A loop tyrosine, flanked by a histidine and a proline, marks the binding site on the target, the catalytic subunit of a bacterial molybdopterin synthase.

Target sequence: MRVRVQREDFDPGAEIAALTDGRTDIGAVVSFTGLVRARNEAAGVAAMTLEHYPGMTERELERIVAQAEDRWPLQGVRVIHRYGTLYPGDRIVLVVTASAHRAAAFEAADFLMDYLKTRAPFWKLEDREDGQTWVAARDSDDTAAERWRNTPPESA

Starting minibinder, 77 residues: SLAALLERNAREAVRRARAAGLEVLETHRGAPPGEDGRERRPVLLDVRDARGEFYVLFLYDPARDRLVERPVNEDIY

A model of the two together, with the target as the first chain:
């Protein structure tokens, strides 16, 4: 399965092996694993909880993977994204691209990561009840315009 | 009712996106099954401007009876 959206952890090495075992048409594999970083703990926050719309998220990730496959000669792609409660050091996301050619594998991985970092439809559930960092309450028109400008351009 | 609230929230989200100059392509709303925190009644819009397509998220703040725009995919990794 090219795309999985799941609560459970994953094994990057096992996913790479699954794409490459028994194949002789792959010359390059690129992988990226995103991890939860430890943050400034002044508030003692240790966890991040991610939400998404089941079904819609998978379709959207399948769509962007299909765009990568259309743009580069790929022999395999794997995208796994977690949701739910994640702690520092936990894996969040895996992208694996496999191609006969090094440049295609790298470029496709970069394309997929640009999407994931900026546009994948996941959001945080705030665990703190202080409620003091809600950006949209400042000025809805100005804030909305600023967010739209931060949307990444579609890549080459 | 919940249905009426969800419909009101979806209309308001669309109105705000259009006021910001966005074309609204699709609206995702309702209480998806699953985790705690999903009770915030999200409305997720698929929108377009001159630079392309992206998502805008609103969550319902029941204490203030209003939608609050929240970041999608901000600072996850």
């Amino acid at each position: 399965m090219r795309v999985r959206v799941q609560r459970e952890d994953f094994d990057p090495g096992a996913e790479i092996a699954a794409l490459t075992d028994g194949r002789t048409d792959i010359g390059a594999v690129v992988s990226f694993t995103g991890l939860v970083r430890a943050r400034n703990e002044a508030a003692g926050v240790a966890a991040m909880t991610l939400e998404h719309y089941p079904g819609m998220t998978e379709r959207e990730l399948e769509r962007i993977v299909a765009q990568a496959e259309d743009r580069w000669p790929l022999q395999g792609v794997r995208v796994i994204h977690r949701y739910g409660t994640l702690y520092p050091g936990d894996r969040i996301v895996l992208v694996v691209t496999a191609s006969a050619h090094r440049a295609a594998a790298f470029e496709a991985a970069d394309f997929l990561m640009d999407y994931l970092k900026t546009r994948a439809p996941f959001w945080k559930l705030e665990d703190r009840e202080d409620g003091q960092t809600w950006v949209a309450a400042r000025d809805s028109d100005d804030t909305a315009a600023e967010r739209w400008r931060n949307t990444p351009p579609e890549s080459a | 009712s919940l249905a009426a609230l969800l419909e009101r929230n979806a209309r308001e989200a669309v109105r705000r996106a259009r006021a910001a100059g966005l074309e609204v392509l699709e609206t995702h709303r309702g209480a998806p099954p699953g985790e705690d925190g999903r009770e915030r009644r999200p409305v997720l819009l698929d929108v377009r401007d001159a630079r392309g397509e992206f998502y805008v998220l609103f969550l319902y703040d029941p204490a203030r009876d209003r939608l609050v725009e929240r970041p999608v995919n901000e600072d996850i990794y």

All structures and changes in binding described here are computed, and none has been confirmed by measurement. Mutations are in the binder, and each mutant is compared with the reference, the best design up to that point.

## Leu57Met/Ile76Val

Relative to the starting design, Leu57Met/Ile76Val is predicted to weaken association. In the reference, strand residue Leu57 rests on target Trp123, and loop residue Ile76 on target Leu50, Ile92 and Phe122. A poorer hydrophobic fit is plausible, but the mutant cannot be placed reliably, so its contacts are unknown.

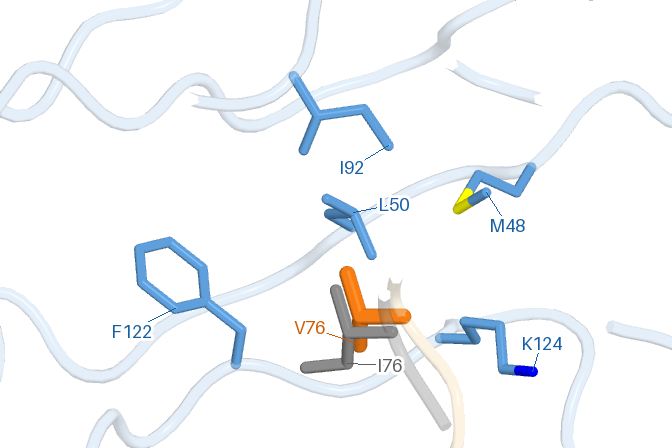
Ile76Val, with the old side chain in gray, the new in orange, and target residues including Leu50, Ile92 and Phe122 in blue. Throughout, dashed lines are the polar contacts of just the one model drawn; the text goes by what most predictions agree on, which may be fewer bonds.

## Val56Tyr

The predicted binding outlook for Val56Tyr is negative. Strand residue Val56 has no stable target contact, and the mutant's pose is uncertain, so contacts do not explain the loss.

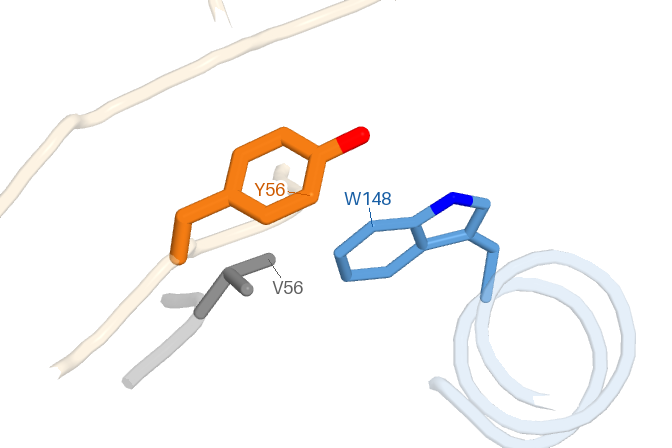
Val56Tyr laid onto the reference pose, with target Trp148.

## Tyr55Leu/Ile76Leu

Introduced into this binder, Tyr55Leu/Ile76Leu is computed to be neutral for binding. Strand residue Tyr55 lies against target Met56, Glu60 and Pro121 and hydrogen-bonds to Glu60, whereas leucine meets target Arg119 in a shifted pose. Leu76 keeps target Leu50 but exchanges Ile92 and Phe122 for Met48 and Lys124. These trades may cancel, and the starting design remains the reference.

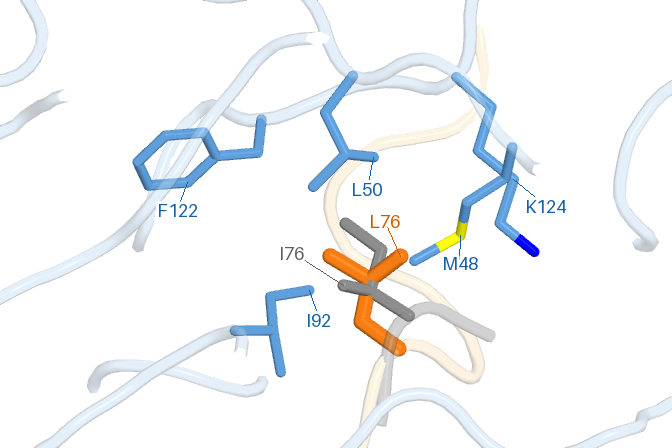
Ile76Leu among target Met48, Leu50, Ile92, Phe122 and Lys124.

## Pro32Phe

The Pro32Phe mutant looks like a large improvement in predicted binding. Proline at this strand position only grazes target Tyr53, while phenylalanine packs against target Tyr53, Pro54 and Trp123. Its broad aromatic face probably covers a cluster of rings that proline cannot reach. As the pose adjusts, binder Leu44 also gains target Pro121. This mutant becomes the reference.

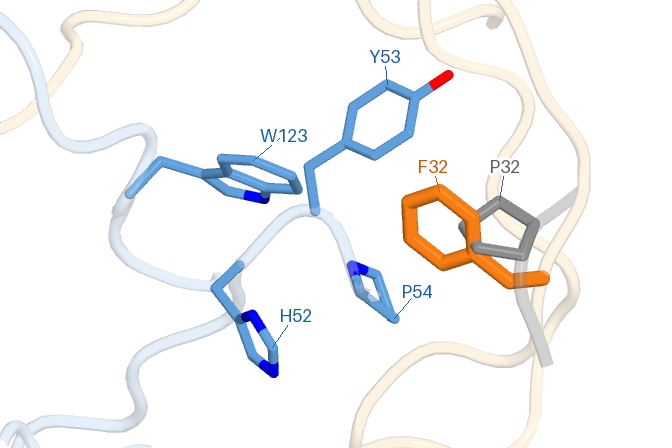
Pro32Phe beside target His52, Tyr53, Pro54 and Trp123.

## Ala20Arg/Ile76Leu

Relative to the reference, Ala20Arg/Ile76Leu strengthens the modelled association. Helix position 20 makes no lasting target contact with either side chain. Leu76 leaves target Ile92 and Phe122 for Met48 while retaining Leu50, and binder Asp75 loses its salt bridge to target Arg39. The contacts do not clearly explain the gain, and neither mutation can be credited alone. Both are carried forward.

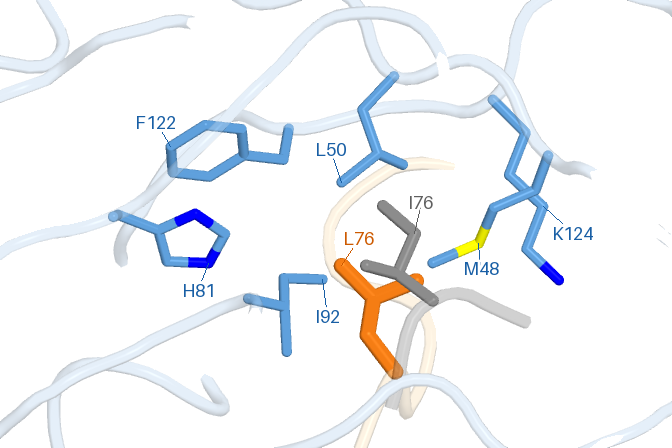
Ile76Leu with target Met48, Leu50, Ile92 and Phe122.

## Phe54Thr

The computed binding outlook for Phe54Thr is strongly negative. Strand residue Phe54 only brushes target Arg119, and threonine has no stable contact. In the shifted pose, binder Glu35 leaves target Tyr83 and Gly84, and binder Tyr55 leaves target Met56. The ring may therefore act indirectly, by supporting the binder's fold.

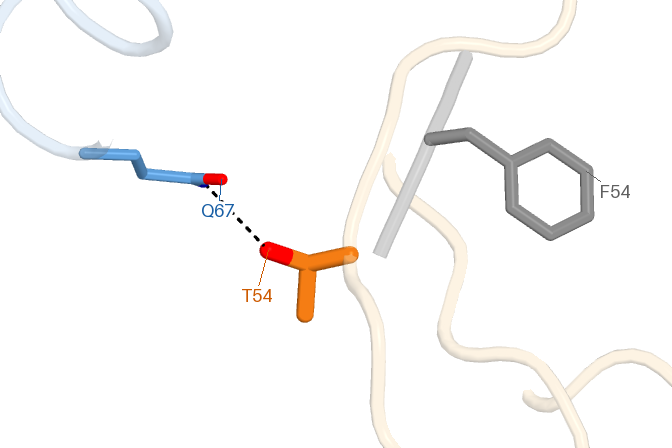
Phe54Thr with target Gln67, the old binder laid onto the new pose.

## Arg64Val

In this binder, Arg64Val is a neutral change for predicted binding. The loop loses a salt bridge to target Asp139, but binder Arg70 also moves away from the like charge of target Arg138. Either the effects offset each other or the bridge contributes little.

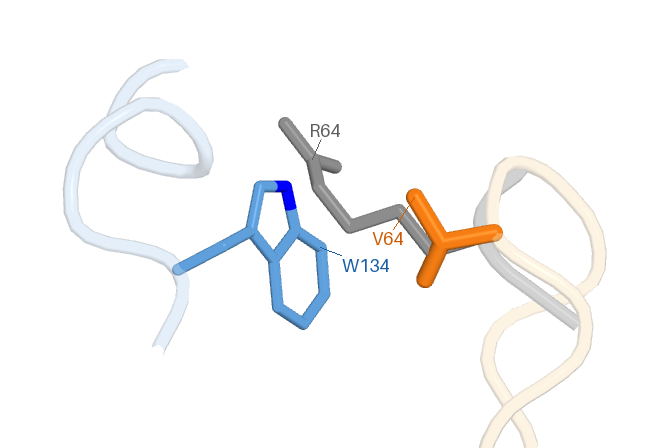
Arg64Val with target Trp134, the old binder laid onto the new pose.

## Tyr77Ile

The Tyr77Ile mutant looks about level with the reference in predicted binding. The terminal tyrosine occupies a largely hydrophobic pocket formed by target Phe32, Gly34, His81, Ile92, Val93 and Met113. Isoleucine retains only target Phe32 and Gly34, which suggests that filling the pocket adds little.

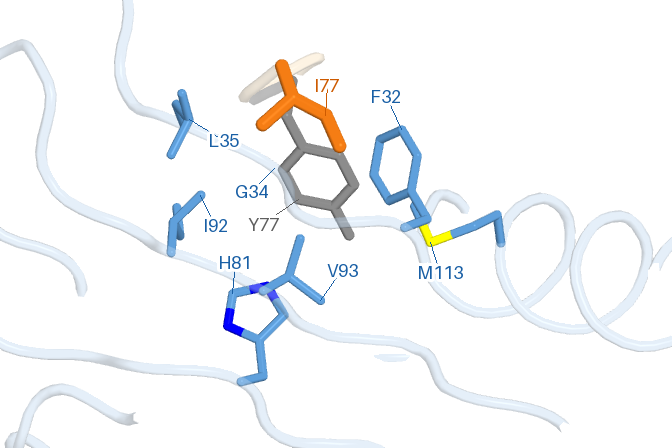
Tyr77Ile among target Phe32, Gly34, His81, Ile92, Val93 and Met113.

## Tyr77Gly

Relative to the reference, Tyr77Gly leaves the predicted association essentially unaltered. Glycine vacates the pocket and merely skims target Leu35 and Arg37. Elsewhere, binder Arg51 gains a salt bridge to target Asp139 and binder Pro71 settles on target Trp134, which may compensate. The reference keeps its tyrosine.

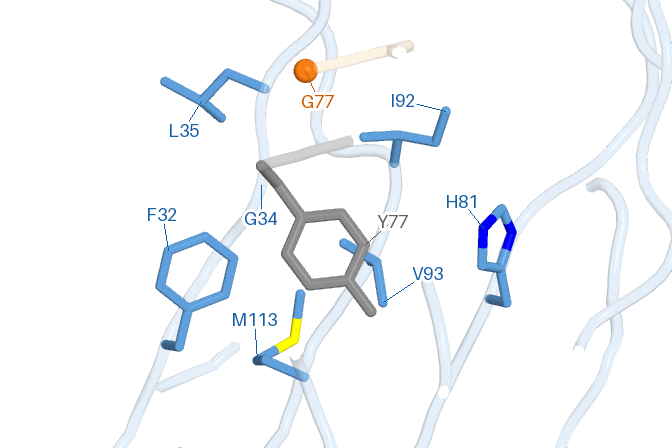
Tyr77Gly with target Phe32, Gly34, Leu35, Ile92 and Met113.

## Leu76Gly/Tyr77Phe

For Leu76Gly/Tyr77Phe, the modelled binding outlook is negative. Phe77 preserves most of the pocket contacts, but Gly76 trades packing against target Met48 and Leu50 for a backbone hydrogen bond to target Arg37. Since position 77 tolerates even glycine, lost packing and added flexibility at 76 are the likelier cause, although that mutation is not tested alone.

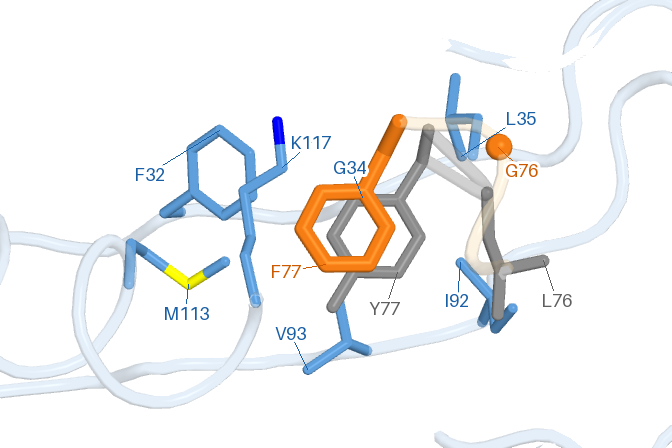
Leu76Gly/Tyr77Phe with target Phe32, Ile92, Val93 and Met113, the old binder laid onto the new pose.

## Pro71Arg/Tyr77Lys

Introduced together, Pro71Arg/Tyr77Lys is a major setback for predicted binding. Loop position 71 stays in only glancing contact with target Trp123, and Lys77 hardly reaches target Val93, Met113 and Lys117. Binder Tyr55 also loses its hydrogen bond to target Arg119. A positive charge may be costly in a hydrophobic pocket beside another lysine, and removing proline may loosen the loop, but the two effects cannot be separated.

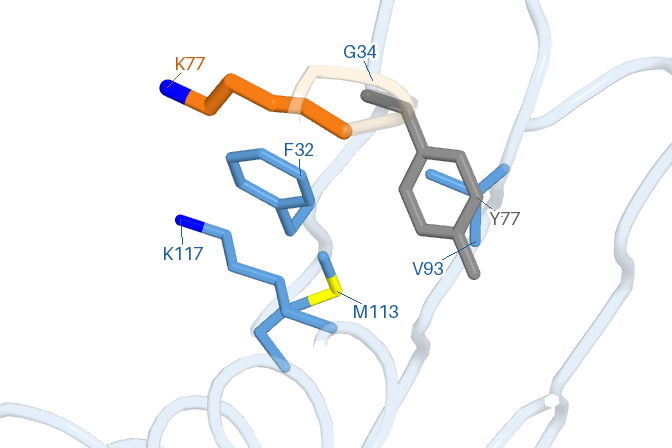
Tyr77Lys with target Val93, Met113 and Lys117, the old binder laid onto the new pose.

## Phe32Met

The Phe32Met mutant looks like a step backward in computed binding. Methionine still meets target Tyr53, Pro54 and Trp123, but binder Leu44 slips off target Tyr53 and binder Leu76 off target Met48. A flat, rigid ring probably seats the binder on this patch better than a flexible chain does.

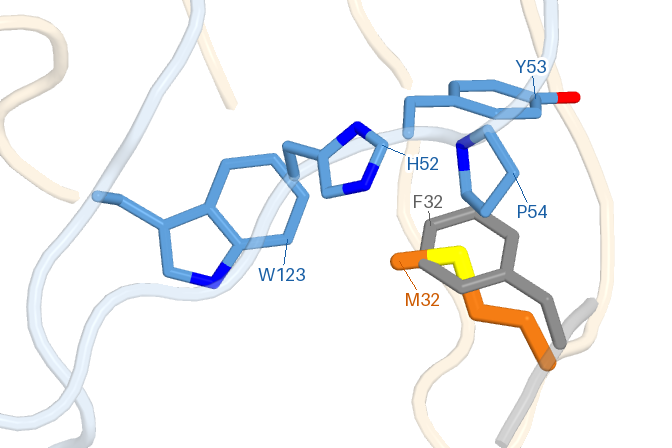
Phe32Met beside target His52, Tyr53, Pro54 and Trp123.

## Arg40Phe/Asn73Asp

Relative to the reference, Arg40Phe/Asn73Asp greatly weakens the predicted association. Strand position 40 gives up a salt bridge with target Glu51 to lie on target Trp123 and Arg128. Loop residue Asp73 keeps the main-chain pairing with target Phe122, but its other hydrogen bond moves from the backbone of target Ala120 to that of Lys124, near target Asp127. Binder Phe32 also loses target Trp123. The lost bridge and repulsion between the aspartates may both contribute.

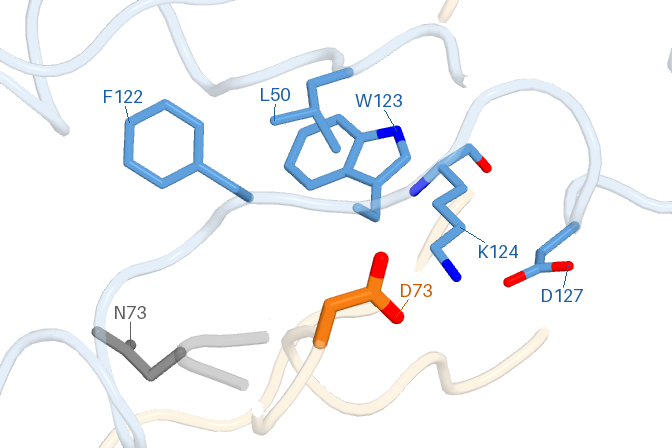
Asn73Asp with target Phe122, Lys124 and Asp127, the old binder laid onto the new pose.

## Leu44Tyr/Arg64Trp

The predicted binding outlook for Leu44Tyr/Arg64Trp is negative. At strand position 44, tyrosine keeps target Tyr53 and Met56 and adds a hydrogen bond to Glu60, but loses Pro121. Binder His28 stops packing against target Tyr53, and Trp64 forfeits the bridge to target Asp139. Arg64Val loses that bridge without penalty, so the bulk of one or both new rings is the more plausible problem.

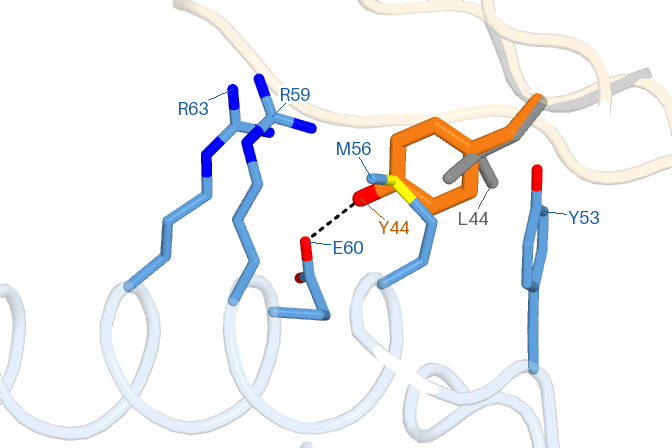
Leu44Tyr with target Tyr53, Met56 and Glu60, the old binder laid onto the new pose.

## His28Leu

In this binder, His28Leu is expected to be neutral for binding. The strand histidine contacts target Tyr53 and Met56, and leucine only Met56. A new salt bridge between binder Glu53 and target Arg119 may make up the difference.

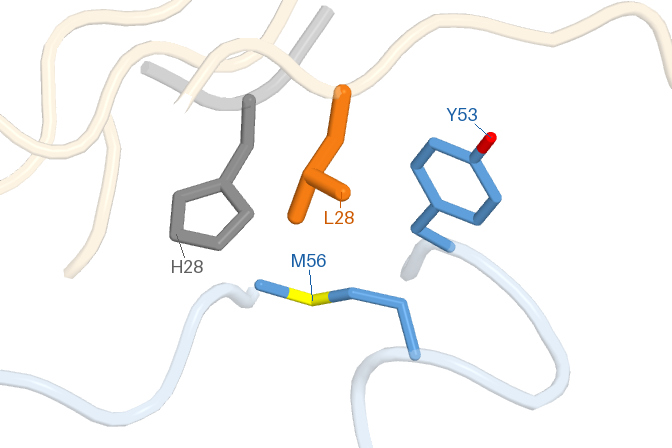
His28Leu beside target Tyr53 and Met56.

## Arg29Pro/Tyr55Leu

The Arg29Pro/Tyr55Leu mutant looks like an improvement in modelled binding. Pro29 preserves the strand's backbone hydrogen bond to target Tyr53 and may stiffen this segment. Leu55 gives up target Met56 and a hydrogen bond to Arg119, packing against Glu60, Arg119 and Pro121. Binder Glu26 gains a salt bridge to target Arg59, and binder His28 a backbone hydrogen bond to target Tyr53. Neither mutation is tested alone, and both enter the reference.

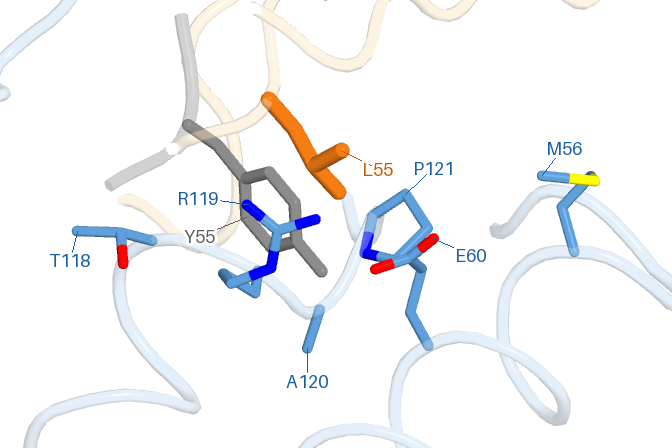
Tyr55Leu among target Met56, Glu60, Arg119 and Pro121.

## Arg51Tyr

Relative to the new reference, Arg51Tyr does not appreciably alter the predicted association. The loop arginine forms a salt bridge with target Glu146 and a backbone hydrogen bond to target Arg149. Tyrosine only grazes both, suggesting that these interactions are dispensable.

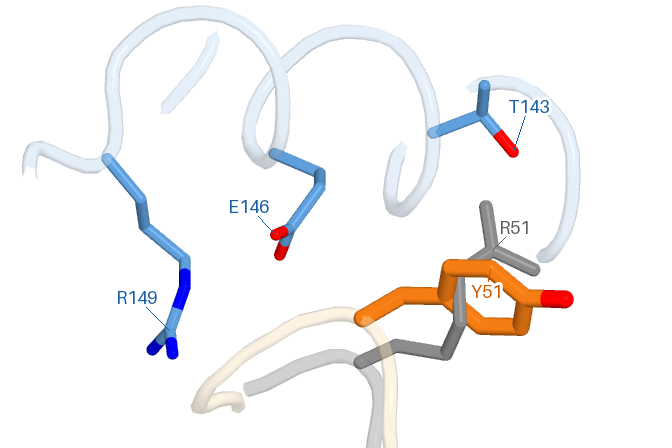
Arg51Tyr near target Thr143, Glu146 and Arg149.

## Arg51Asp

The computed binding outlook for Arg51Asp is neutral. Aspartate reverses the charge and keeps no stable contact with target Glu146 or Arg149. The original bridge may be worth little because water competes for surface charges.

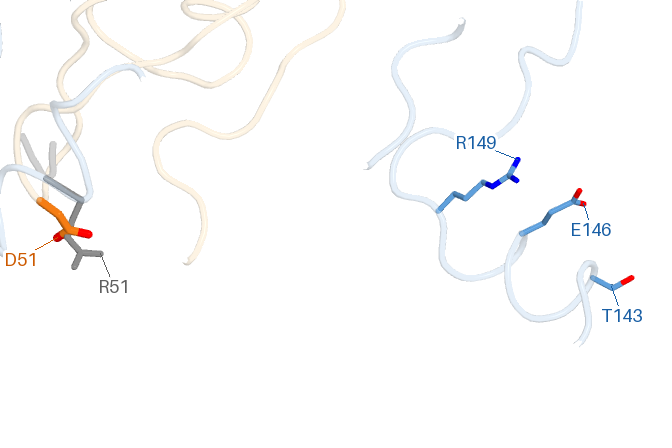
Arg51Asp near target Thr143, Glu146 and Arg149.

## Glu53Asp

Introduced into this binder, Glu53Asp is neutral for predicted binding. The backbone hydrogen bond from this strand position to target Arg119 fades to a light touch, and binder Tyr77 leaves target Lys117. Neither contact appears essential, and the reference stands.

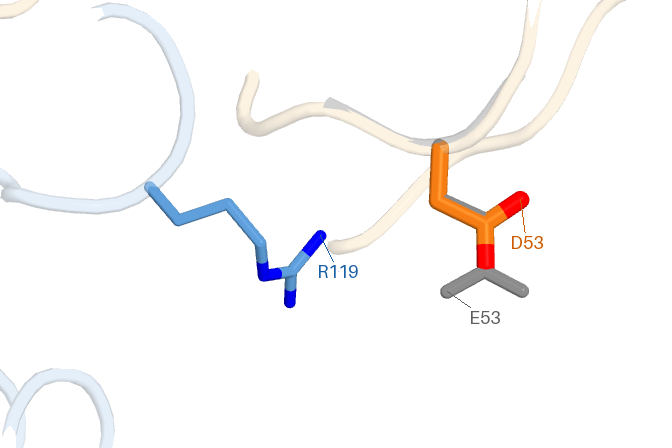
Glu53Asp with target Arg119, the old binder laid onto the new pose.

## The resulting design

The best design carries Ala20Arg/Arg29Pro/Pro32Phe/Tyr55Leu/Ile76Leu. It is predicted to bind far better than the start, with a confidently modelled interface.

Final sequence: SLAALLERNAREAVRRARARGLEVLETHPGAFPGEDGRERRPVLLDVRDARGEFLVLFLYDPARDRLVERPVNEDLY

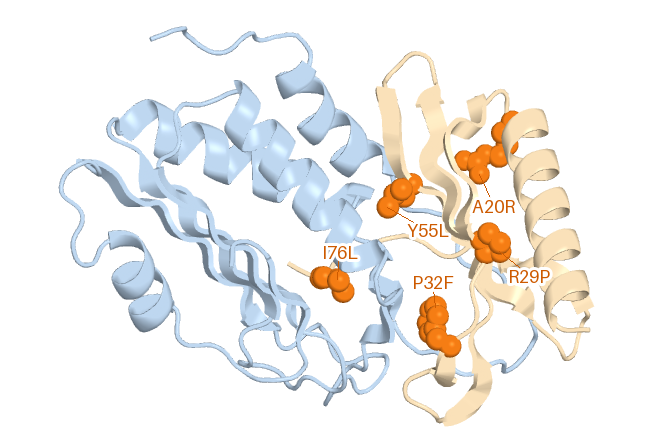
The final complex, with the target in pale blue, the binder in pale orange, and side chains that differ from the start as orange spheres.

Above all, the predictions favor an aromatic ring at binder position 32, against target Tyr53, Pro54 and Trp123, where phenylalanine outperforms both proline and methionine. Around it, the favored design hydrogen-bonds to target Tyr53 through the backbone of binder residues 28 to 30, and lays binder leucines 44, 55, 57 and 59 across target Met56, Pro121 and Trp123. Binder Asn73 pairs with the backbone of target Phe122, and binder Leu76 covers target Met48 and Leu50. Complementary charges join binder Arg40 to target Glu51, and binder Glu26 to target Arg59 and Arg63.

The predictions tolerate losing the salt bridges at binder positions 51 and 64, or shrinking residue 77. They disfavor threonine at 54 and tyrosine at 56, although the original residues hardly meet the target. On the less certain evidence of paired mutations, they also argue against glycine at 76, lysine at 77, tyrosine at 44, and removing Arg40 while placing an acid at 73.